Biochemist: The target is a DUF6036 domain-containing protein from Bacillota, possibly just one domain of it: MIFNKENILKTLNKYNFDSQNYIVISGAALVLQNVKEYTSDIDITVSNELYNQLLKKYSCTFEKEIENYNVWFIDNIINFSNHYYEKIEYIELFGYKVQTIKSVLKLKKQLNRSKDKKDIQHIMDFYKDTDEVK

The starting binder is a nanobody: QVQLQESGGGLVQAGGSLRLSCAASGSISIPNDSGWYRQAPGKEREFVAAIFSSGSTNYADSVKGRFTISRDNAKNTVYLQMNSLKPEDTAVYYCAVVEITRGPTQYWGQGTQVTVSS

The predicted pose of the binder on its target:
């Protein structure tokens, strides 16, 4: 399943999670900031409070464990964990908390995964084109 | 260069209505993401409503059902219809537009005062 900006916004509005308690991260954050056109799921990091609420409210599917944090799916659409919630650098964008492009780039470079090369290139192209417009 | 001009603010009784306008000028067109923020005395600026390029909208919980955002692309203008106004809606209202996203860059208007008396 792939998501563009409109699909991400409609989906977040439909679920209507408490906006103060989650941050849109990774590929979804890049789409919301016009760095790329599509992403494969809607990644969020959530507060401990929202984490517990989501596990009680939805039939969440376990995806994986990272550094002793469980990562879950809701409906194969929303990918969430409470990993890094307190530490993720974000901006406020019209009512959404969204991981900064700089923070996404830093994390993907640190992970150095082959699957992230496309996103790193999207980010680099985005900065180059924006600077040239100026 | 983008210039944003808000209008339509003023003094209104509780329960009343106001319509705010934000006209964009210069090299920018309104199909960009646009919205409204407000700042009450002694408070931080807070999000009110947005209309995205796609036509999708977002509202702060405190205004849902009472406020409606819309736009007129031909007039390069974004509107905020405010109904059932309450004293806690008293604030300076700012228009914001994102034309080209590079990090947290937004363009802001100068603000228009809305005062709701009980």
């Amino acid at each position: 399943m792939i998501f563009n900006k409109e699909n991400i916004l409609k989906t977040l509005n439909k679920y209507n999670f408490d906006s103060q308690n989650y941050i849109v991260i990774s590929g979804a954050a890049l789409v919301l900031q016009n760095v790329k056109e599509y992403t494969s799921d809607i990644d969020i990091t959530v507060s401990n409070e929202l984490y517990n609420q989501l596990l009680k409210k939805y039939s969440c599917t376990f995806e994986k464990e990272i550094e002793n944090y469980n990562v879950w799916f809701i409906d194969n659409i929303i990918n969430f964990s409470n990993h890094y919630y307190e530490k993720i650098e974000y901006i406020e964008l019209f009512g959404y908390k969204v991981q900064t492009i700089k923070s996404v780039l830093k994390l993907k470079k640190q992970l150095n995964r082959s699957k992230d090369k496309k996103d790193i290139q999207h980010i680099m192209d985005f900065y180059k084109d924006t600077d040239e417009v100026k | 260069q983008v210039q944003l001009q808000e209008s339509g603010g003023g003094l209104v009784q509780a329960g009343g209505s106001l319509r705010l306008s934000c006209a964009a000028s210069g090299s920018i067109s309104i199909p960009n993401d646009s919205g409204w923020y407000r700042q009450a005395p002694g408070k931080e600026r807070e999000f009110v409503a947005a209309i995205f390029s796609s036509g999708s909208t977002n509202y702060a919980d405190s205004v849902k059902g009472r406020f409606t955002i819309s736009r007129d692309n031909a007039k390069n203008t974004v509107y905020l219809q405010m109904n059932s106004l309450k004293p806690e809606d008293t604030a300076v209202y700012y228009c914001a537009v994102v034309e080209i996203t590079r990090g947290p860059t937004q363009y802001w208007g100068q603000g228009t005062q809305v005062t709701v008396s009980s």

Where does it sit?

Structural biologist: Numbering each chain sequentially, the binder's Asp33, Tyr37, Phe47, Ala50, Phe52, Asn58, Ala96 and Val98 gather around the target's Phe94, in a loop between strands. CDR2 also reaches a target helix at Glu6 and Leu9, while CDR3 touches the target's Ile91. All structures and effects on binding here come from computed models of the complex, not from measurements.

Biochemist: The first trial is D33K, in CDR1. What happens?

Structural biologist: It is predicted to diminish binding sharply. The binder's Asp33 forms a salt bridge with the target's Lys5 and lies against Phe94. With lysine there, no reliable pose emerges, probably because an attraction becomes a repulsion between positive charges. The starting design remains the running best.

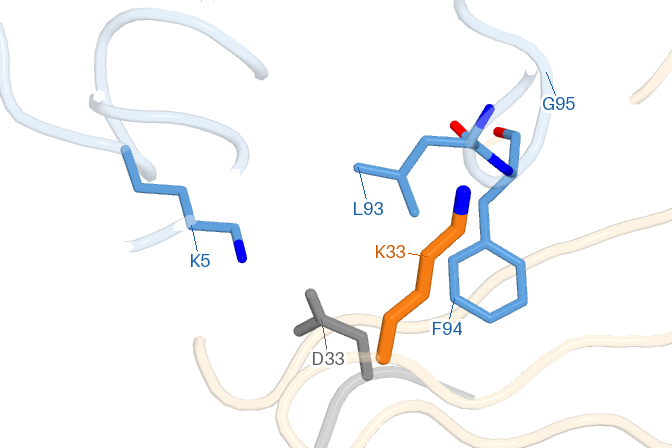
D33K near the target's Lys5 and Phe94, with the old side chain gray, the new one orange and target residues blue. Dashes in these pictures mark polar contacts in a single prediction; some don't hold up in repeat predictions, and the text doesn't count them.

Biochemist: What about F52T, in CDR2?

Structural biologist: This mutation is predicted to diminish binding greatly, and is dropped. The binder's Phe52 spans the target's Leu9, Phe94 and Tyr96. Threonine is presumably too small and polar to cover that hydrophobic patch, and the model finds no convincing placement.

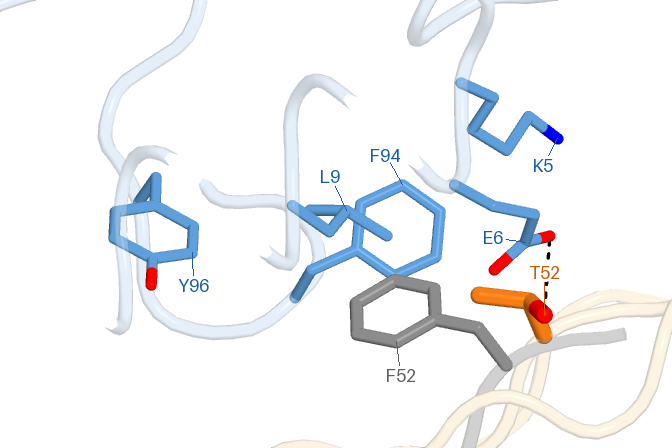
F52T with the target's Leu9, Phe94 and Tyr96.

Biochemist: And I100L, in CDR3?

Structural biologist: Leucine is predicted to boost binding, so this becomes the running best. Ile100 has no consistent contact, whereas Leu100 rests against the target's Gln33 and Asn34, and the binder's Val98 picks up the target's Leu93. The two side chains are the same size, so moving the branch away from the backbone may let the loop fit more closely.

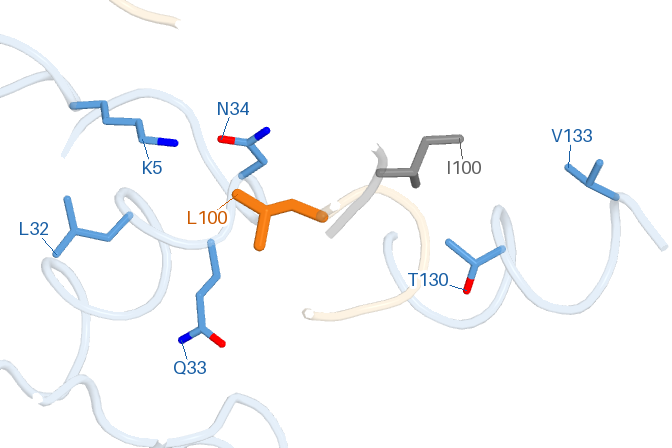
I100L with the target's Gln33 and Asn34.

Biochemist: Next door, how does T101R fare?

Structural biologist: It is predicted to diminish binding, and we keep threonine. Thr101 only grazes the target's Phe126 and Thr130. Arginine settles against Phe126, and the binder's Phe52 gains Leu93, but the binder's Tyr37 loses its hydrogen bond to the Phe94 backbone and Arg102 leaves Thr130. Those losses seem to outweigh the new packing.

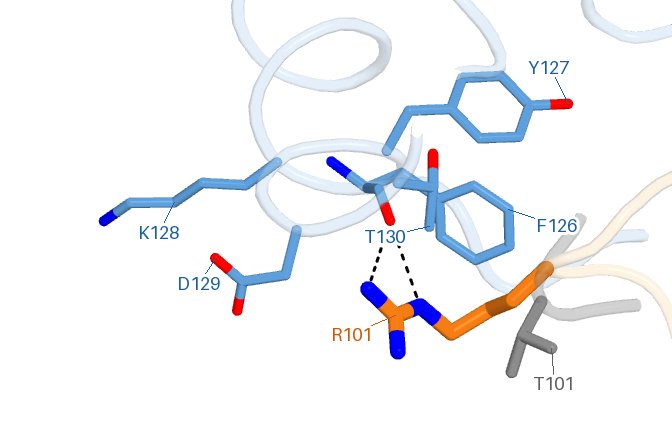
T101R with the target's Phe126 and Thr130.

Biochemist: R102G removes a whole CDR3 side chain. What does that do?

Structural biologist: Predicted binding is essentially unchanged, and the running best stands. Arg102 leans on the target's Thr130, while glycine merely brushes Thr130 and Phe126. That suggests the arginine's contact contributes little.

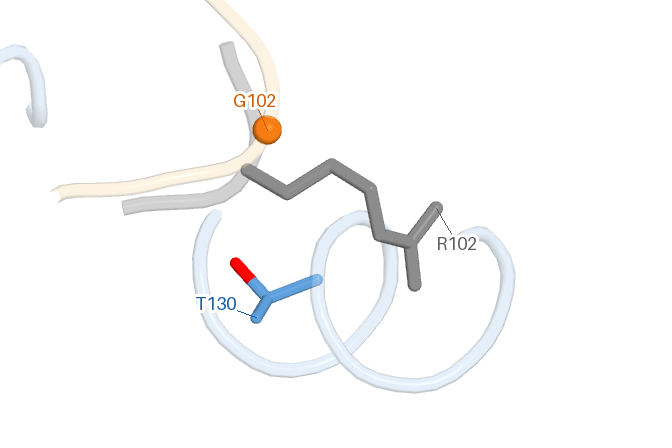
R102G beside the target's Thr130.

Biochemist: Back in CDR2, what comes of N58L?

Structural biologist: It is predicted to diminish binding severely, so asparagine stays. The binder's Asn58 hydrogen-bonds to the backbone of the target's Phe94 and lies against Tyr96. Leucine is similar in shape but cannot make that bond, which may be why no dependable pose is found.

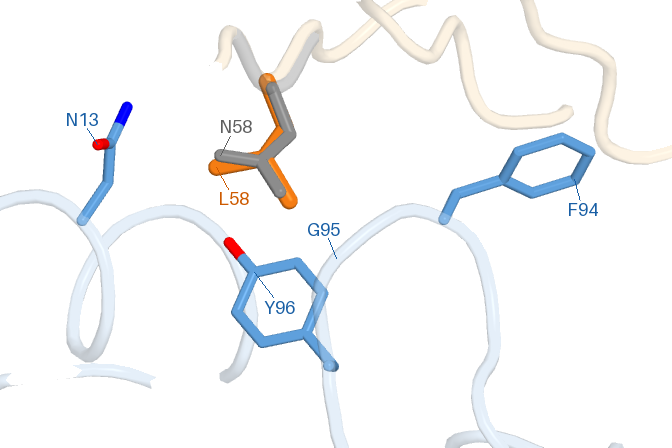
N58L with the target's Phe94, Gly95 and Tyr96.

Biochemist: How about V98Y, in CDR3?

Structural biologist: The modelled binding stays about level, and the mutation is not kept. Tyrosine retains valine's contacts with the target's Leu93 and Phe94, adds Ile91 and Gln33, and hydrogen-bonds to Gln33. Elsewhere, the binder's Pro104 trades the target's Ile91 for Ile101, and Arg102 loses Thr130. The gains and the shifts along the loop may cancel out.

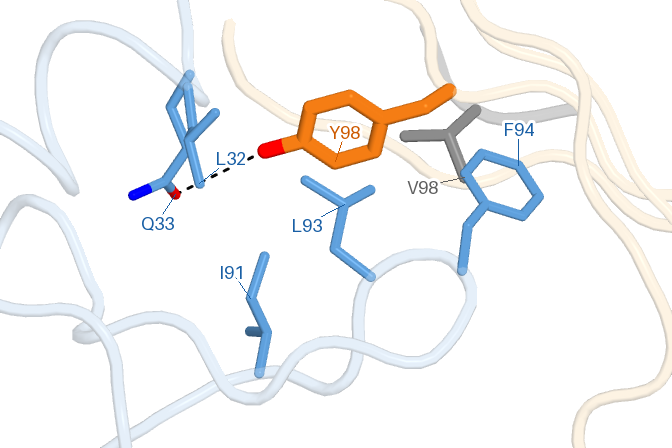
V98Y with the target's Gln33, Ile91, Leu93 and Phe94.

Biochemist: G35A adds one methyl group in CDR1. Does it matter?

Structural biologist: It is predicted to diminish binding drastically, and glycine is retained. The binder's Gly35 just skims the target's Phe94, and the alanine variant has no trustworthy pose. I infer that the absence of a side chain leaves room for the target's ring.

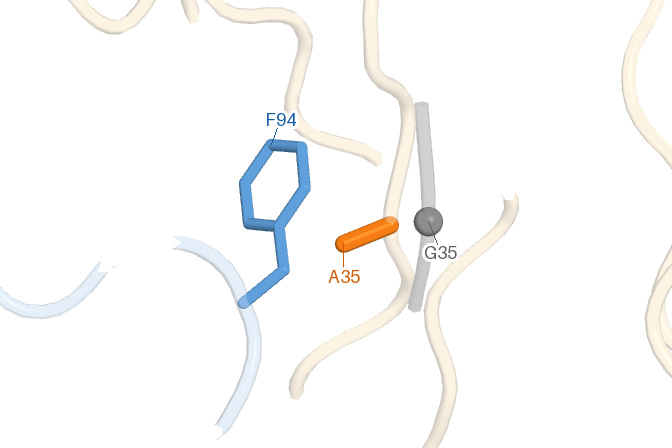
G35A beside the target's Phe94.

Biochemist: What does S53Y do in CDR2?

Structural biologist: It is predicted to boost binding, and joins I100L in the running best. Ser53 scarcely reaches the target's Lys5, and tyrosine makes no lasting contact. The binder's Val98, Leu100 and Arg102 even lose their contacts with the target's Leu93, Gln33 and Thr130, respectively. The contacts do not explain this gain.

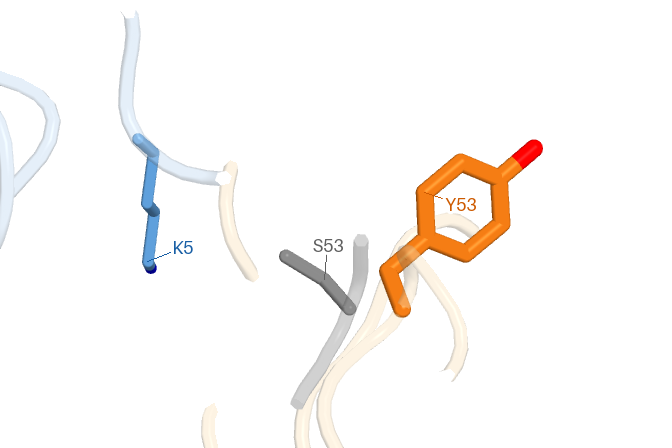
S53Y near the target's Lys5.

Biochemist: And N58Q, which keeps the amide?

Structural biologist: Glutamine is predicted to diminish binding steeply, so it is set aside. No credible pose remains in place of Asn58's bond to the target's Phe94 backbone and its contact with Tyr96. Taken with leucine, this suggests the position needs both a polar group and the right reach, with glutamine one carbon too long.

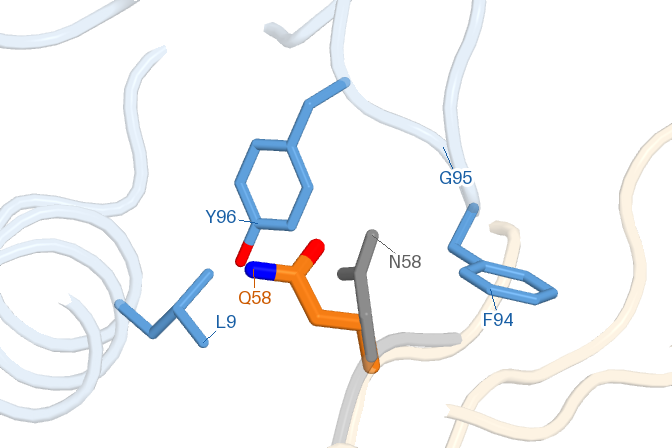
N58Q with the target's Phe94, Gly95 and Tyr96.

Biochemist: Staying in CDR2, what about S56V?

Structural biologist: This one is predicted to boost binding and is carried forward. Ser56 touches the target's Leu9, while valine covers both Leu9 and Lys10. The binder's Thr57 also gains a backbone hydrogen bond to the target's Asn13, Phe52 reaches Lys5, and Pro104 meets Phe126. Valine's methyl groups plausibly suit the leucine and the lysine's hydrocarbon stem, seating CDR2 better on the helix.

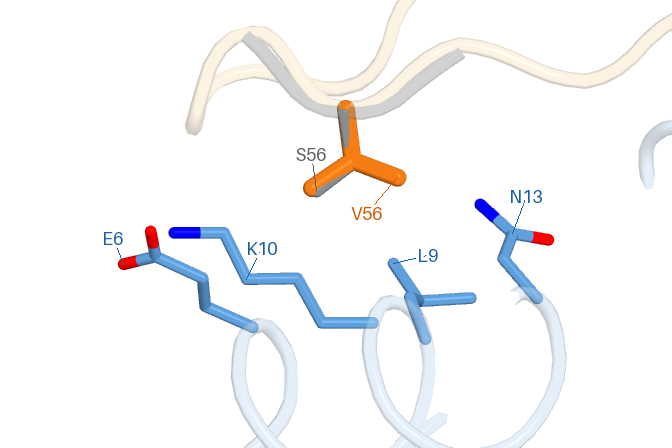
S56V with the target's Leu9, Lys10 and Asn13.

Biochemist: What is the effect of P104I, in CDR3?

Structural biologist: Isoleucine is predicted to boost binding, giving a new running best. Pro104 rests on the target's Phe126. Ile104 instead lies against Gln33 and Glu132, and its backbone hydrogen-bonds to Glu132. The binder's Thr105 bonds to Glu132 through both backbone and side chain, and Gln106 meets the target's Leu93. Replacing proline frees a backbone NH and relaxes the loop, which may allow this network to form.

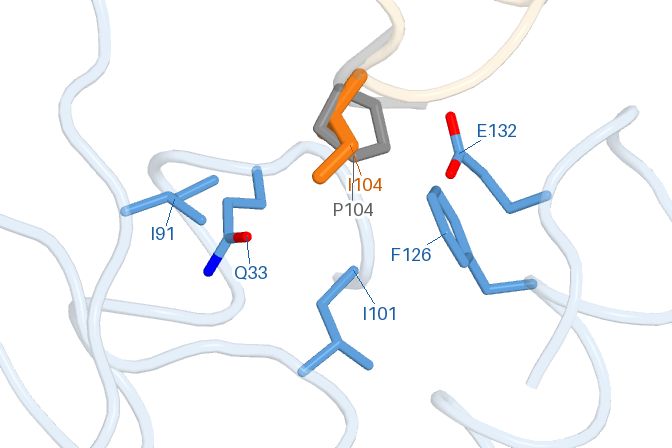
P104I with the target's Gln33, Phe126 and Glu132.

Biochemist: And Q106I, further along CDR3?

Structural biologist: It is predicted to diminish binding, so glutamine stays. Gln106 lies against the target's Leu93, but isoleucine holds no stable contact. Although the binder's Ala96 picks up Phe94, Thr105 loses its side-chain bond to the target's Glu132. The shorter, branched residue may lack the reach and disturb its neighbor.

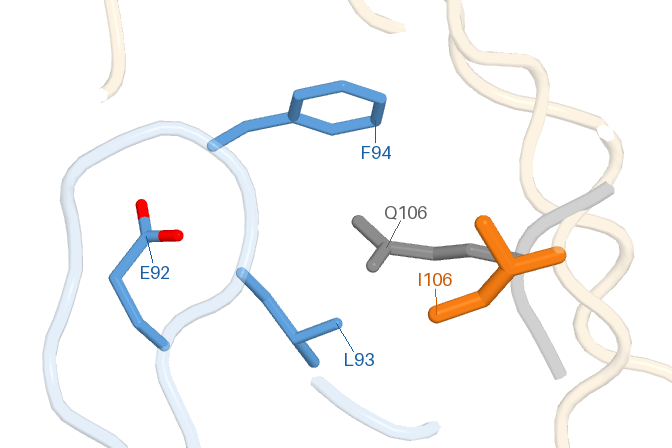
Q106I with the target's Glu92, Leu93 and Phe94.

Biochemist: How does A50I turn out, in CDR2?

Structural biologist: It is predicted to diminish binding heavily, and is discarded. The binder's Ala50 sits against the target's Phe94, and with isoleucine the model cannot settle on a pose. A hydrophobic residue suits an aromatic partner, but this one probably takes up space the ring needs.

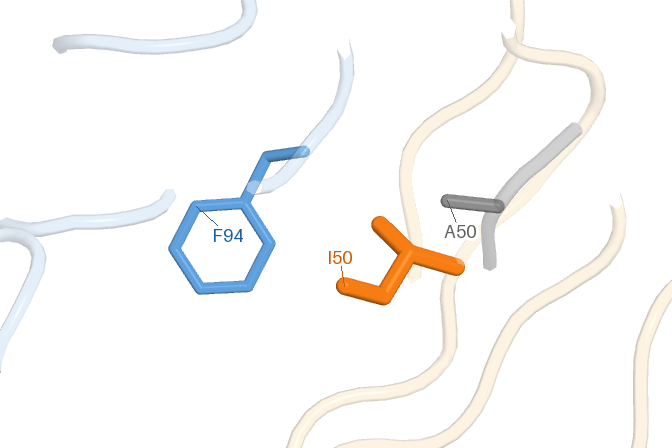
A50I beside the target's Phe94.

Biochemist: What about G35K, in CDR1?

Structural biologist: Lysine is predicted to diminish binding by a wide margin, leaving the running best as it is. Glycine's faint contact with the target's Phe94 gives way to an unresolved pose. Since uncharged alanine fares badly too, crowding is the simplest explanation for both.

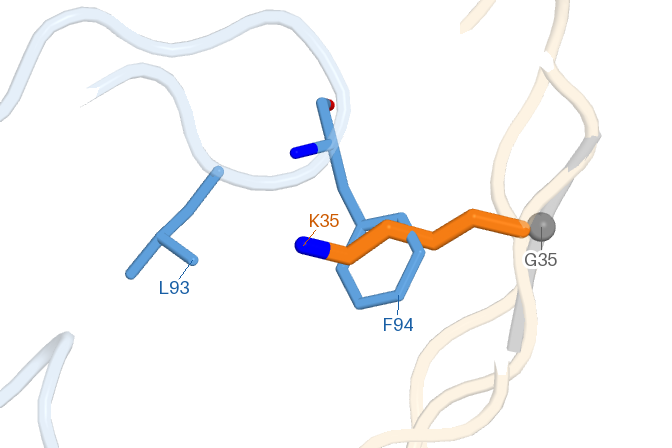
G35K with the target's Leu93 and Phe94.

Biochemist: Which design is best overall?

Structural biologist: The one combining I100L, S53Y, S56V and P104I. It has a confidently modelled interface and is predicted to bind far better than the starting design: QVQLQESGGGLVQAGGSLRLSCAASGSISIPNDSGWYRQAPGKEREFVAAIFYSGVTNYADSVKGRFTISRDNAKNTVYLQMNSLKPEDTAVYYCAVVELTRGITQYWGQGTQVTVSS

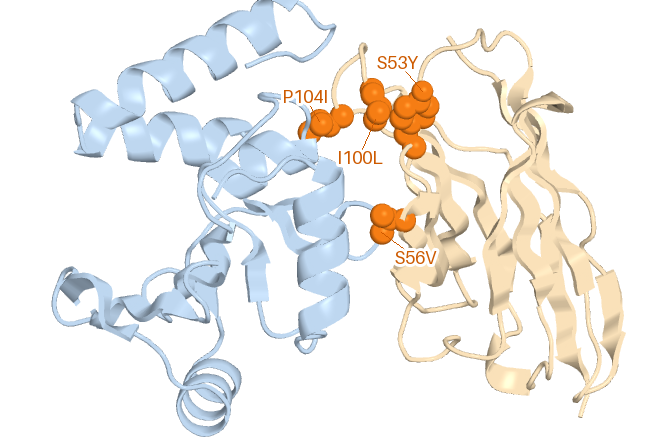
The whole final complex, with the target pale blue, the binder pale orange and the side chains that differ from the start as orange spheres.

Biochemist: So what does this target want from a binder?

Structural biologist: The predictions favor a close-fitting pocket for the target's Phe94. On the binder, that means glycine at 35 and alanine at 50 to leave room, an aromatic Phe52 to cover the hydrophobic patch, Asn58 to bond with the target's backbone, and an acidic Asp33 facing the target's Lys5. The framework's Tyr37 and Phe47 also line the pocket, though no trial mutates them.

The predicted gains come from around that core: a small hydrophobic residue at binder position 56 against the target's Leu9 and Lys10, and isoleucine at 104, with Thr105 bonding to the target's Glu132 and Gln106 reaching Leu93. Leu100 and Tyr53 are favored too, though neither holds a steady contact in the final model. Position 98 tolerates tyrosine and 102 tolerates glycine.

The predictions argue against added bulk at binder positions 35 and 50, a positive charge at 33, a small polar residue at 52, a nonpolar or longer residue at 58, arginine at 101 and isoleucine at 106.